# Designing a minibinder against Ap4A hydrolase

The target is bacterial diadenosine tetraphosphate (Ap4A) hydrolase.

Target sequence: MKKKECIFCLKKENEFVLENKLAAAFWDAHPVSKGHLLIITKEHKDNFFELDDAEVLAINSLLRAGKKMLLKKYQPAGFNIGINVGKTAGQTVMHCHIHLIPRYLGDVPDPRGGIRKMLPAAHK

Starting binder sequence: GENEITLHTPVFSPEELAEAMREYARENGLNADPDSPEMAAVAAKFEAAMERFLEELREIIREGQ

The predicted pose of the binder on its target:
């Protein structure tokens, strides 16, 4: 819980694409698609389940604004929205962040299933 | 209100802008020297275009609130 050592707590206004009172959005440093956006709380919270309702609403507002921005800038055909909670689920920075990932026609051969493919299925 | 949204200039990265300006200069046969008067004029055009894009985007965001 040391804010000084959290790379997301250290993000500054000049790195933000969008912000409101409680949340900010910036470009992912390792994007999986063109326009991959991260949305964080300004306060240090370890994960999504530690947010209060006002923070959840602030993130939702930036998700909606981020969608409009990405549509205007890149014309994606769809989006994935995801949150990794805990190291076992792949969270590497322990500051709550939401992925907004624009998707484009043909970016994978078969997009069916979407988020379900994060675990290679041995069952349905 | 508390969830009023601010849109910042990093919507366009400096690298994106620099490459777009150089490409524009090439396509139009302009002197691409960054200190040239031609590139100063190109920079002014791109700054104006970026400002228009950001203002249109702000309007779209407000309409959805």
């Amino acid at each position: 819980m040391k804010k000084k050592e959290c790379i997301f707590c250290l993000k500054k206004e000049n790195e933000f694409v969008l912000e409101n009172k409680l949340a900010a959005a910036f470009w992912d440093a390792h994007p999986v698609s063109k326009g991959h956006l991260l949305i964080i709380t300004k306060e240090h919270k370890d994960n999504f389940f530690e947010l209060d309702d006002a923070e959840v609403l602030a993130i939702n507002s930036l998700l909606r604004a981020g969608k409009k921005m990405l549509l205007k800038k890149y014309q994606p055909a769809g989006f994935n929205i995801g949150i990794n909670v805990g190291k076992t689920a792949g969270q590497t920075v322990m500051h709550c962040h939401i992925h907004l990932i624009p998707r484009y026609l043909g970016d994978v051969p078969d997009p069916r299933g979407g988020i379900r493919k994060m675990l290679p299925a041995a069952h349905k | 209100g508390e969830n009023e949204i601010t849109l910042h200039t990093p919507v366009f990265s400096p690298e994106e802008l620099a490459e777009a300006m150089r490409e524009y200069a090439r396509e139009n046969g302009l002197n691409a020297d960054p200190d040239s008067p031609e590139m100063a004029a190109v920079a002014a055009k791109f700054e104006a275009a970026m400002e228009r894009f950001l203002e249109e985007l702000r309007e779209i965001i407000r309409e959805g609130q």

All structures and binding outcomes here are computed predictions, not measurements.

## 1. Position 5

Q: Does p.Ile5Val, which shortens a side chain in the binder's opening loop, change anything?

A: It scores about level with the starting design, which stays. Ile5 rests against target Ser61, Leu62 and Ala65, while valine trades Ser61 for Leu18. This largely hydrophobic patch seems to accept either branched side chain.

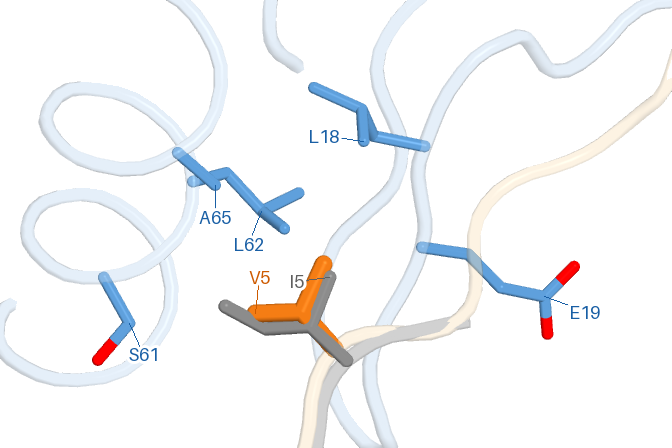
Binder p.Ile5Val, with the old side chain gray, the new one orange, and target Leu18, Glu19, Ser61, Leu62 and Ala65 blue. In every panel, a dashed line is a polar contact in that particular model; the discussion ignores those that don't recur across predictions.

## 2. Positions 3, 4 and 61

Q: What comes of p.Asn3Leu/p.Glu4Tyr/p.Ile61Trp, in the opening loop and second helix?

A: The variant scores below the start and has no reliable modelled placement. Originally, Asn3 meets target Ala58, Glu4 grazes target Glu19 and Asn20, and Ile61 lies against target Ala65. Tryptophan may be too bulky there, but its effect is not isolated.

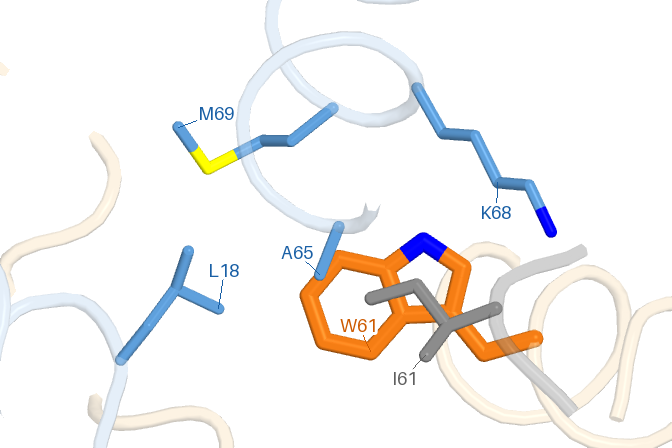
Binder p.Ile61Trp with target Leu18, Ala65, Lys68 and Met69.

## 3. Positions 57, 60 and 64

Q: How does the second helix take p.Leu57Tyr/p.Ile60Glu/p.Gly64Glu?

A: This combination scores below the start, and its position on the target is uncertain. Beforehand, binder Leu57 contacts target Met69 and Lys72, Ile60 contacts target Lys68 and Lys72, and Gly64 just reaches Lys68. Glutamates might complement those lysines, but lysine also offers a hydrocarbon stem, and the substitutions may disturb packing against it.

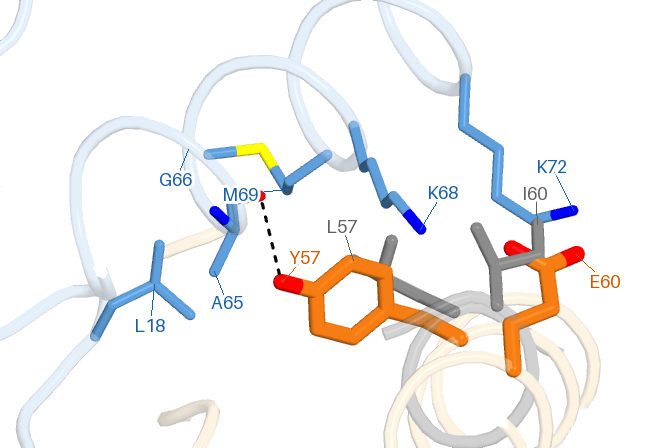
Binder p.Leu57Tyr/p.Ile60Glu with target residues including Lys68, Met69 and Lys72.

## 4. Position 8

Q: What does p.His8Asp do in the binder's strand?

A: It scores below the start, with no dependable bound arrangement. His8 lies against target Glu13, Phe16, Val17 and Glu19, pairs its backbone with Val17 and hydrogen-bonds to Glu19. Aspartate removes the ring and brings a negative charge that the glutamates probably repel.

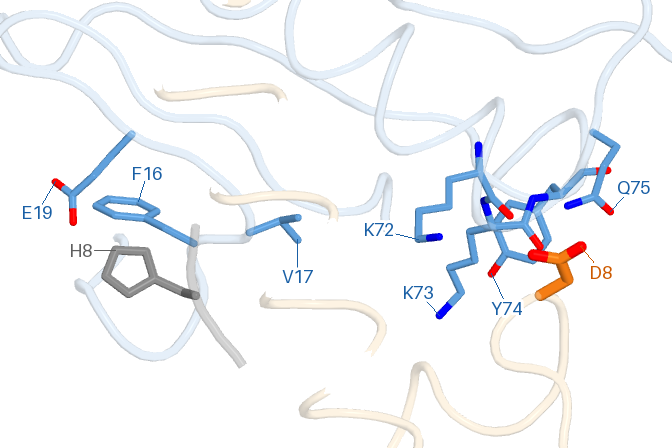
Binder p.His8Asp laid onto the earlier design's pose, with target residues including Phe16, Val17 and Glu19.

## 5. Position 11

Q: How does p.Val11Leu fare in the loop after the strand?

A: Leucine scores below valine, and the binder cannot be placed confidently. Val11 nestles against target Met69 while its backbone hydrogen-bonds to target Lys73. Leucine is also hydrophobic but branches farther from the backbone, so shape may be the problem.

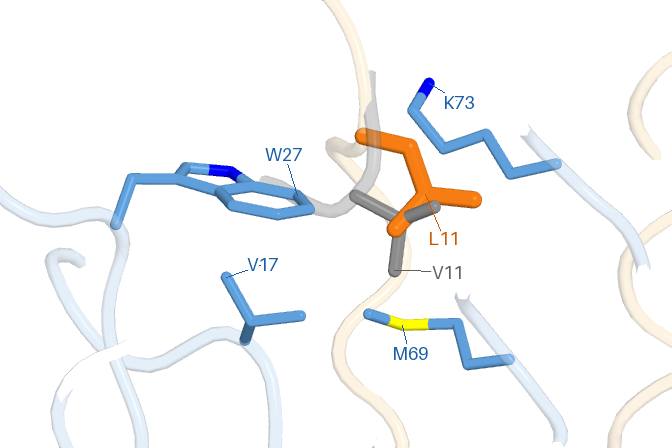
Binder p.Val11Leu with target Val17, Trp27, Met69 and Lys73.

## 6. Position 10

Q: What happens with p.Pro10Asn in the same loop?

A: The variant scores above the start and becomes the best design so far. Asn10 keeps proline's backbone hydrogen bond to target Trp27 and adds one to the backbone of target Glu15. Its amide can donate a hydrogen bond, as proline cannot, which plausibly explains the gain.

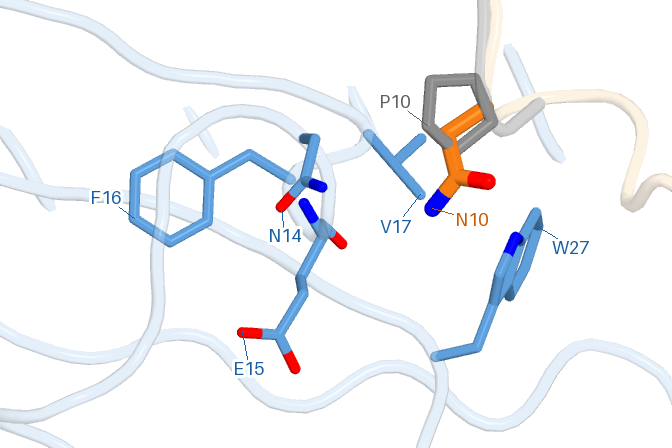
Binder p.Pro10Asn with target residues including Glu15 and Trp27.

## 7. Aspartate at position 2

Q: Does p.Glu2Asp, a shorter acid in the opening loop, matter?

A: It scores about the same as the best design so far and is not kept. Glu2 only brushes target Lys21, and Asp2 brushes target Asn20 and Lys21, so neither seems to contribute much.

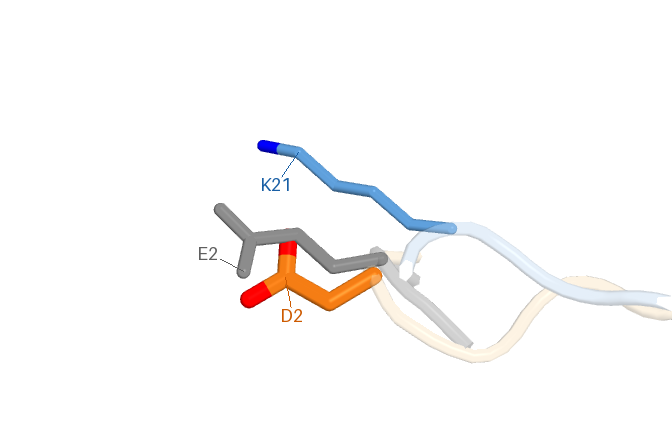
Binder p.Glu2Asp with target Lys21.

## 8. Serine at position 2

Q: What if p.Glu2Ser removes that charge?

A: The result is again about level, so Glu2 stays. Serine gives up the faint touch on target Lys21 and makes no lasting contact, suggesting that the charge is dispensable.

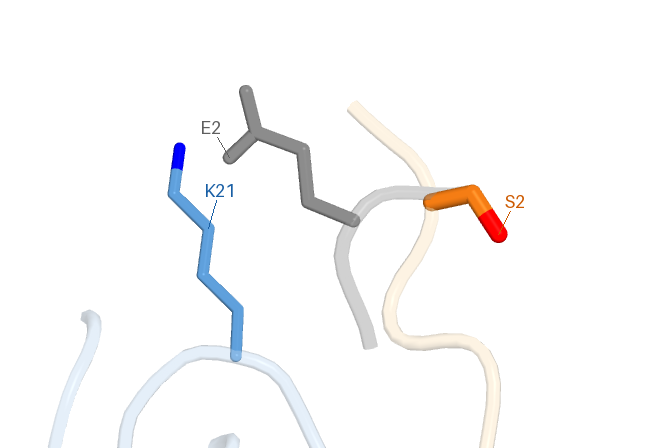
Binder p.Glu2Ser with target Lys21.

## 9. Tyrosine at position 2

Q: And if p.Glu2Tyr puts an aromatic ring there?

A: This too scores on a par with the best design so far and is set aside. Tyr2 reaches target Leu57 and Ala58, and its backbone hydrogen-bonds to target Asn20. Binder Ile5 meanwhile loses target Ala65, which may offset those gains.

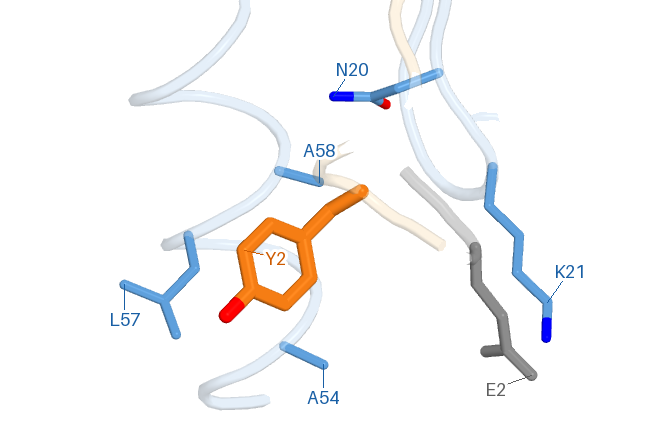
Binder p.Glu2Tyr, with the old binder laid onto the new pose, and target Asn20, Lys21, Ala54, Leu57 and Ala58.

## 10. Position 13

Q: What follows from p.Ser13Pro, in the loop before the first helix?

A: It scores above the best design so far and is carried forward with Asn10. Serine has no persistent target contact, and proline only skims target Trp27 and Lys73, so contacts explain little. Proline's restricted backbone may steady the loop.

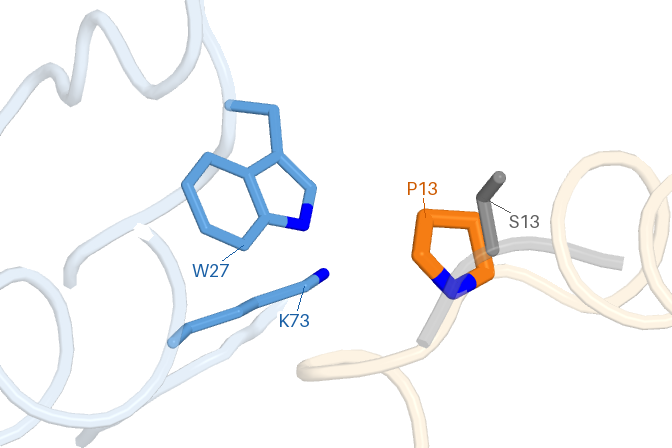
Binder p.Ser13Pro with target Trp27 and Lys73.

## 11. Positions 11, 16 and 57

Q: How does p.Val11Ile/p.Glu16Phe/p.Leu57Arg, spanning that loop and both helices, compare?

A: It scores far below the best design so far and yields no trustworthy pose. Beforehand, Val11 contacts target Val17, Met69 and Lys73, Glu16 forms a salt bridge with Lys73, and binder Leu57 rests on target Met69 and Lys72. Phenylalanine cannot make that bridge, and arginine brings positive charge near lysines. Either could hurt.

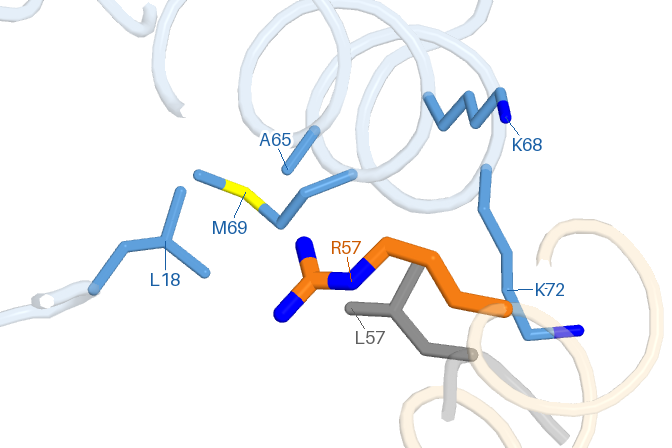
Binder p.Leu57Arg laid onto the earlier design's pose, with target residues including Lys68, Met69 and Lys72.

## 12. Position 11

Q: What does p.Val11Ile do alone?

A: Isoleucine scores about level with valine, which stays. It preserves valine's contacts and adds packing against target Lys73. Elsewhere, binder His8 gains target Leu18 and binder Leu57 loses target Lys72. The previous variant's large drop therefore probably involves its other substitutions.

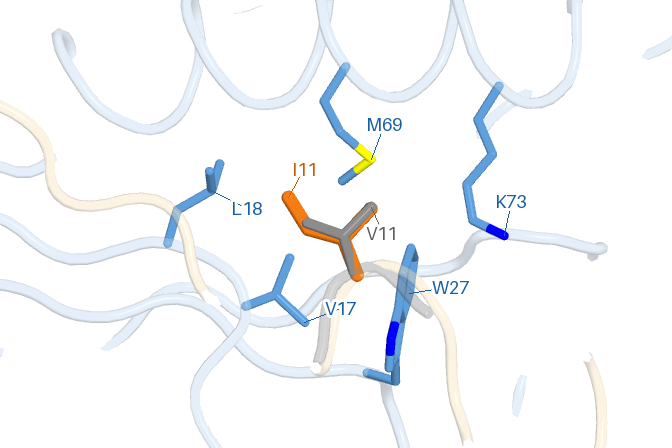
Binder p.Val11Ile with target Val17, Leu18, Trp27, Met69 and Lys73.

## 13. Positions 2, 5 and 60

Q: What is the effect of p.Glu2Pro/p.Ile5Val/p.Ile60Leu, near the binder's two ends?

A: The variant scores above the best design so far, and all three substitutions carry forward. Glu2 has no stable contact at this stage, whereas Pro2 forms a backbone-to-backbone hydrogen bond with target Lys21. Val5 adds target Leu18 to Leu62 and Ala65. Leu60 replaces packing on target Lys68 with a backbone hydrogen bond to it, while binder Leu57 loses target Lys72. Valine alone was neutral earlier, and no single substitution can take the credit.

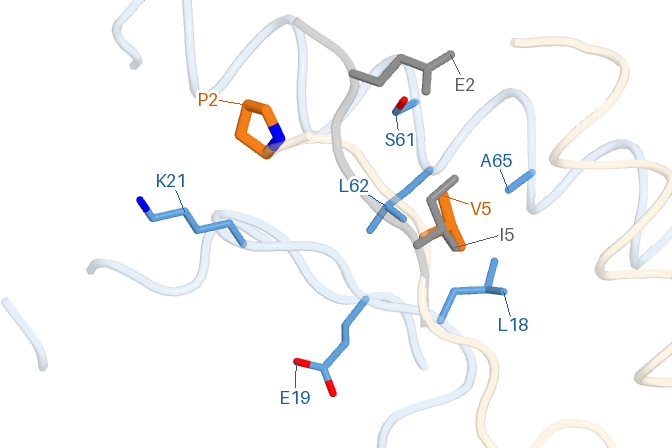
Binder p.Glu2Pro/p.Ile5Val with target residues including Leu18, Lys21, Leu62 and Ala65.

## 14. Position 8

Q: How does the strand respond to a neutral amide, p.His8Asn?

A: Asparagine scores below histidine. It retains target Phe16 and Val17, including the backbone pairing, and gains a hydrogen bond to the backbone of target Glu13. However, it loses packing on target Leu18 and Glu19 and the hydrogen bond to Glu19, suggesting that histidine's reach matters.

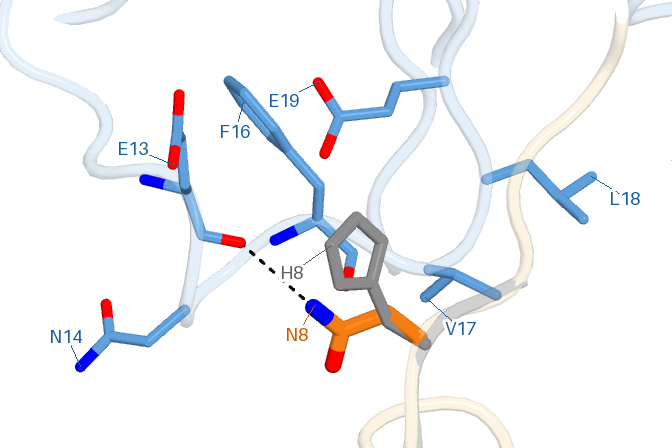
Binder p.His8Asn with target residues including Glu13, Phe16, Val17, Leu18 and Glu19.

## 15. Positions 16, 53 and 60

Q: Where does p.Glu16Asn/p.Phe53Val/p.Leu60Phe, in the helices, leave the design?

A: It scores far below the best design so far. Asn16 loses the salt bridge to target Lys73, and Val53 loses phenylalanine's packing on target Lys72 and Lys73. Binder Phe12, Glu56 and Leu57 also let go of target Lys73, Lys72 and Lys68, respectively. New packing on these lysines by binder Phe60, Val11 and Leu57 apparently cannot compensate.

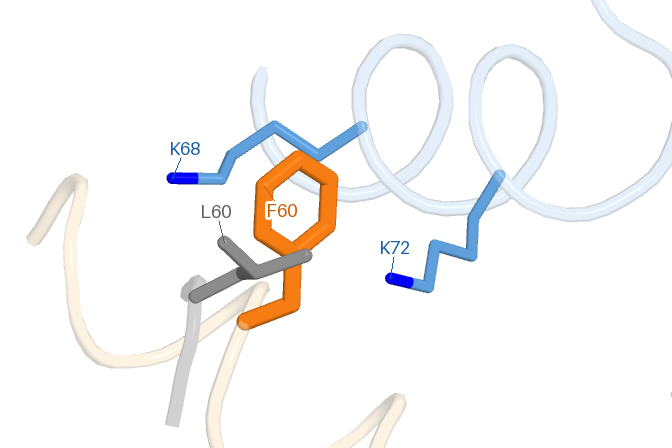
Binder p.Leu60Phe with target Lys68 and Lys72.

## 16. Position 56

Q: Does shortening an acid on the second helix, p.Glu56Asp, make a difference?

A: The variant scores roughly even with the best design so far, so Glu56 remains. Glutamate lies along target Lys72 and forms a salt bridge with it, while aspartate hardly reaches it. That bridge alone seems to count for little.

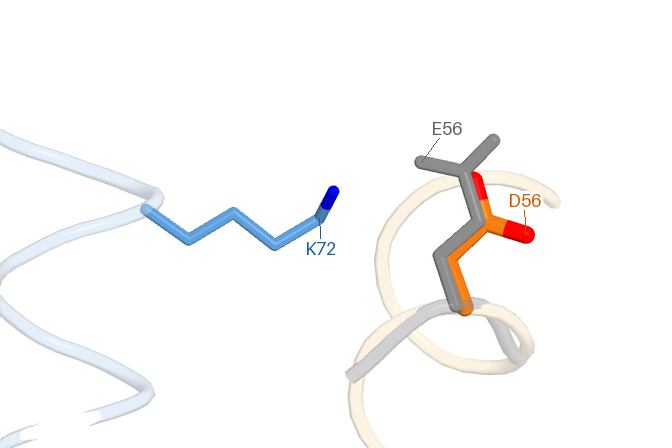
Binder p.Glu56Asp with target Lys72.

## 17. Position 8

Q: How does p.His8Asp behave in the current design?

A: It scores far below the best design so far, again without a credible placement. Here His8 spans target Phe16 through Glu19. Since neutral asparagine costs less, charge repulsion probably adds to the loss of the ring.

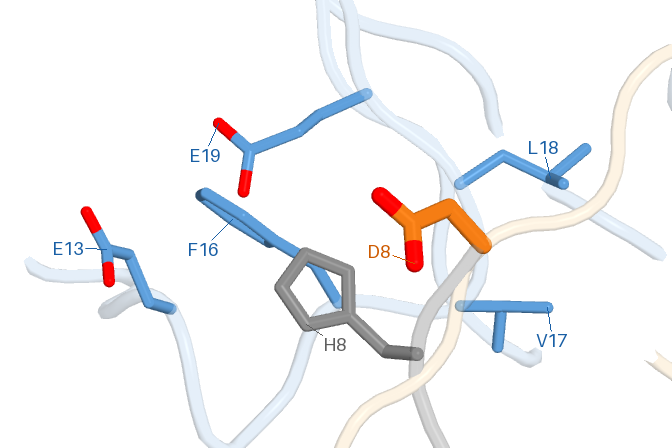
Binder p.His8Asp laid onto the earlier design's pose, with target Glu13, Phe16, Val17, Leu18 and Glu19.

## 18. Positions 12, 56 and 60

Q: What about p.Phe12Leu/p.Glu56Ser/p.Leu60Phe, in the loop after the strand and the second helix?

A: This set scores far below the best design so far. Leu12 keeps only a trace of phenylalanine's contact with target Lys73, and Ser56 swaps the salt bridge to target Lys72 for a hydrogen bond. Phe60 adds packing on target Lys68 and Lys72, while binder Leu57 shifts from Lys68 to Lys72. Both Phe60 variants fare poorly, but neither isolates it.

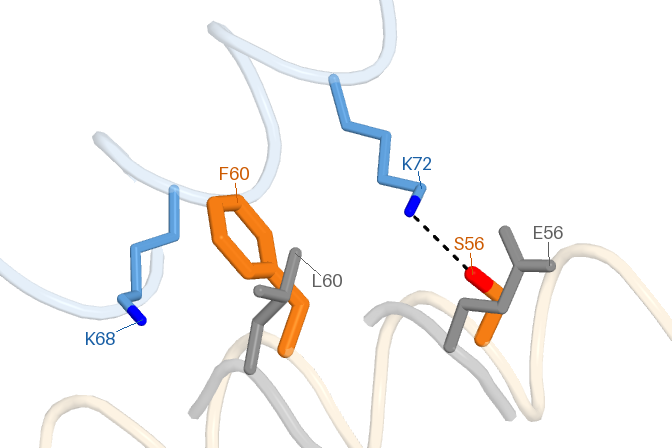
Binder p.Glu56Ser/p.Leu60Phe with target Lys68 and Lys72.

## 19. Position 11

Q: What does an aromatic ring do in that loop, with p.Val11Tyr?

A: Tyrosine scores far below valine. It keeps target Met69 and the backbone hydrogen bond to target Lys73, but trades packing on target Val17 for Lys73. Binder Phe12 and Phe53 lose Lys73, and Glu56 loses its bridge to target Lys72, although binder Leu57 regains that lysine. The large ring probably displaces its neighbours.

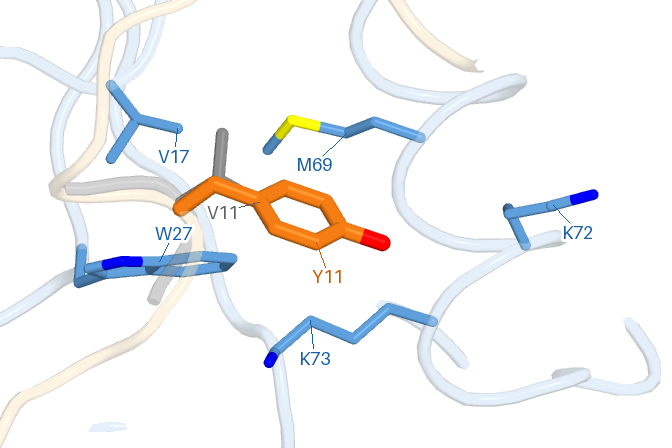
Binder p.Val11Tyr with target Val17, Trp27, Met69, Lys72 and Lys73.

## What the predictions favor

The overall best design carries p.Glu2Pro/p.Ile5Val/p.Pro10Asn/p.Ser13Pro/p.Ile60Leu. It scores far above the start, with a confidently predicted interface.

Final binder sequence: GPNEVTLHTNVFPPEELAEAMREYARENGLNADPDSPEMAAVAAKFEAAMERFLEELRELIREGQ

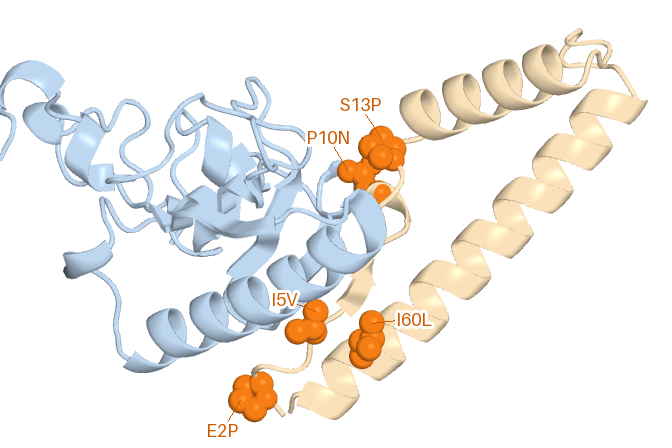
The final complex, with the target pale blue, the binder pale orange and side chains that differ from the start as orange spheres.

The predictions favor a binder strand whose Thr6 and His8 pair through the backbone with target Glu19 and Val17. Histidine is preferred at position 8 over asparagine and especially aspartate. The following loop does best with a hydrogen-bonding amide at 10, proline at 13, and valine or isoleucine at 11, both of which branch close to the backbone.

Aliphatic side chains at binder positions 5, 7, 57 and 61 cover the patch formed by target Leu18, Leu62, Ala65 and Met69, while Leu60 hydrogen-bonds through its backbone to target Lys68. Target Lys72 and Lys73 are met by aromatic packing from binder Phe12 and Phe53 and by the charges of Glu16 and Glu56. Position 56 tolerates a shorter acid, and position 2 accepts varied side chains.

For predicted binding, avoid negative charge at binder position 8 and leucine or tyrosine at 11. Combined substitutions also argue, less specifically, against adding bulk at 57, 60 or 61 and against stripping the target's lysines of their aromatic and acidic partners.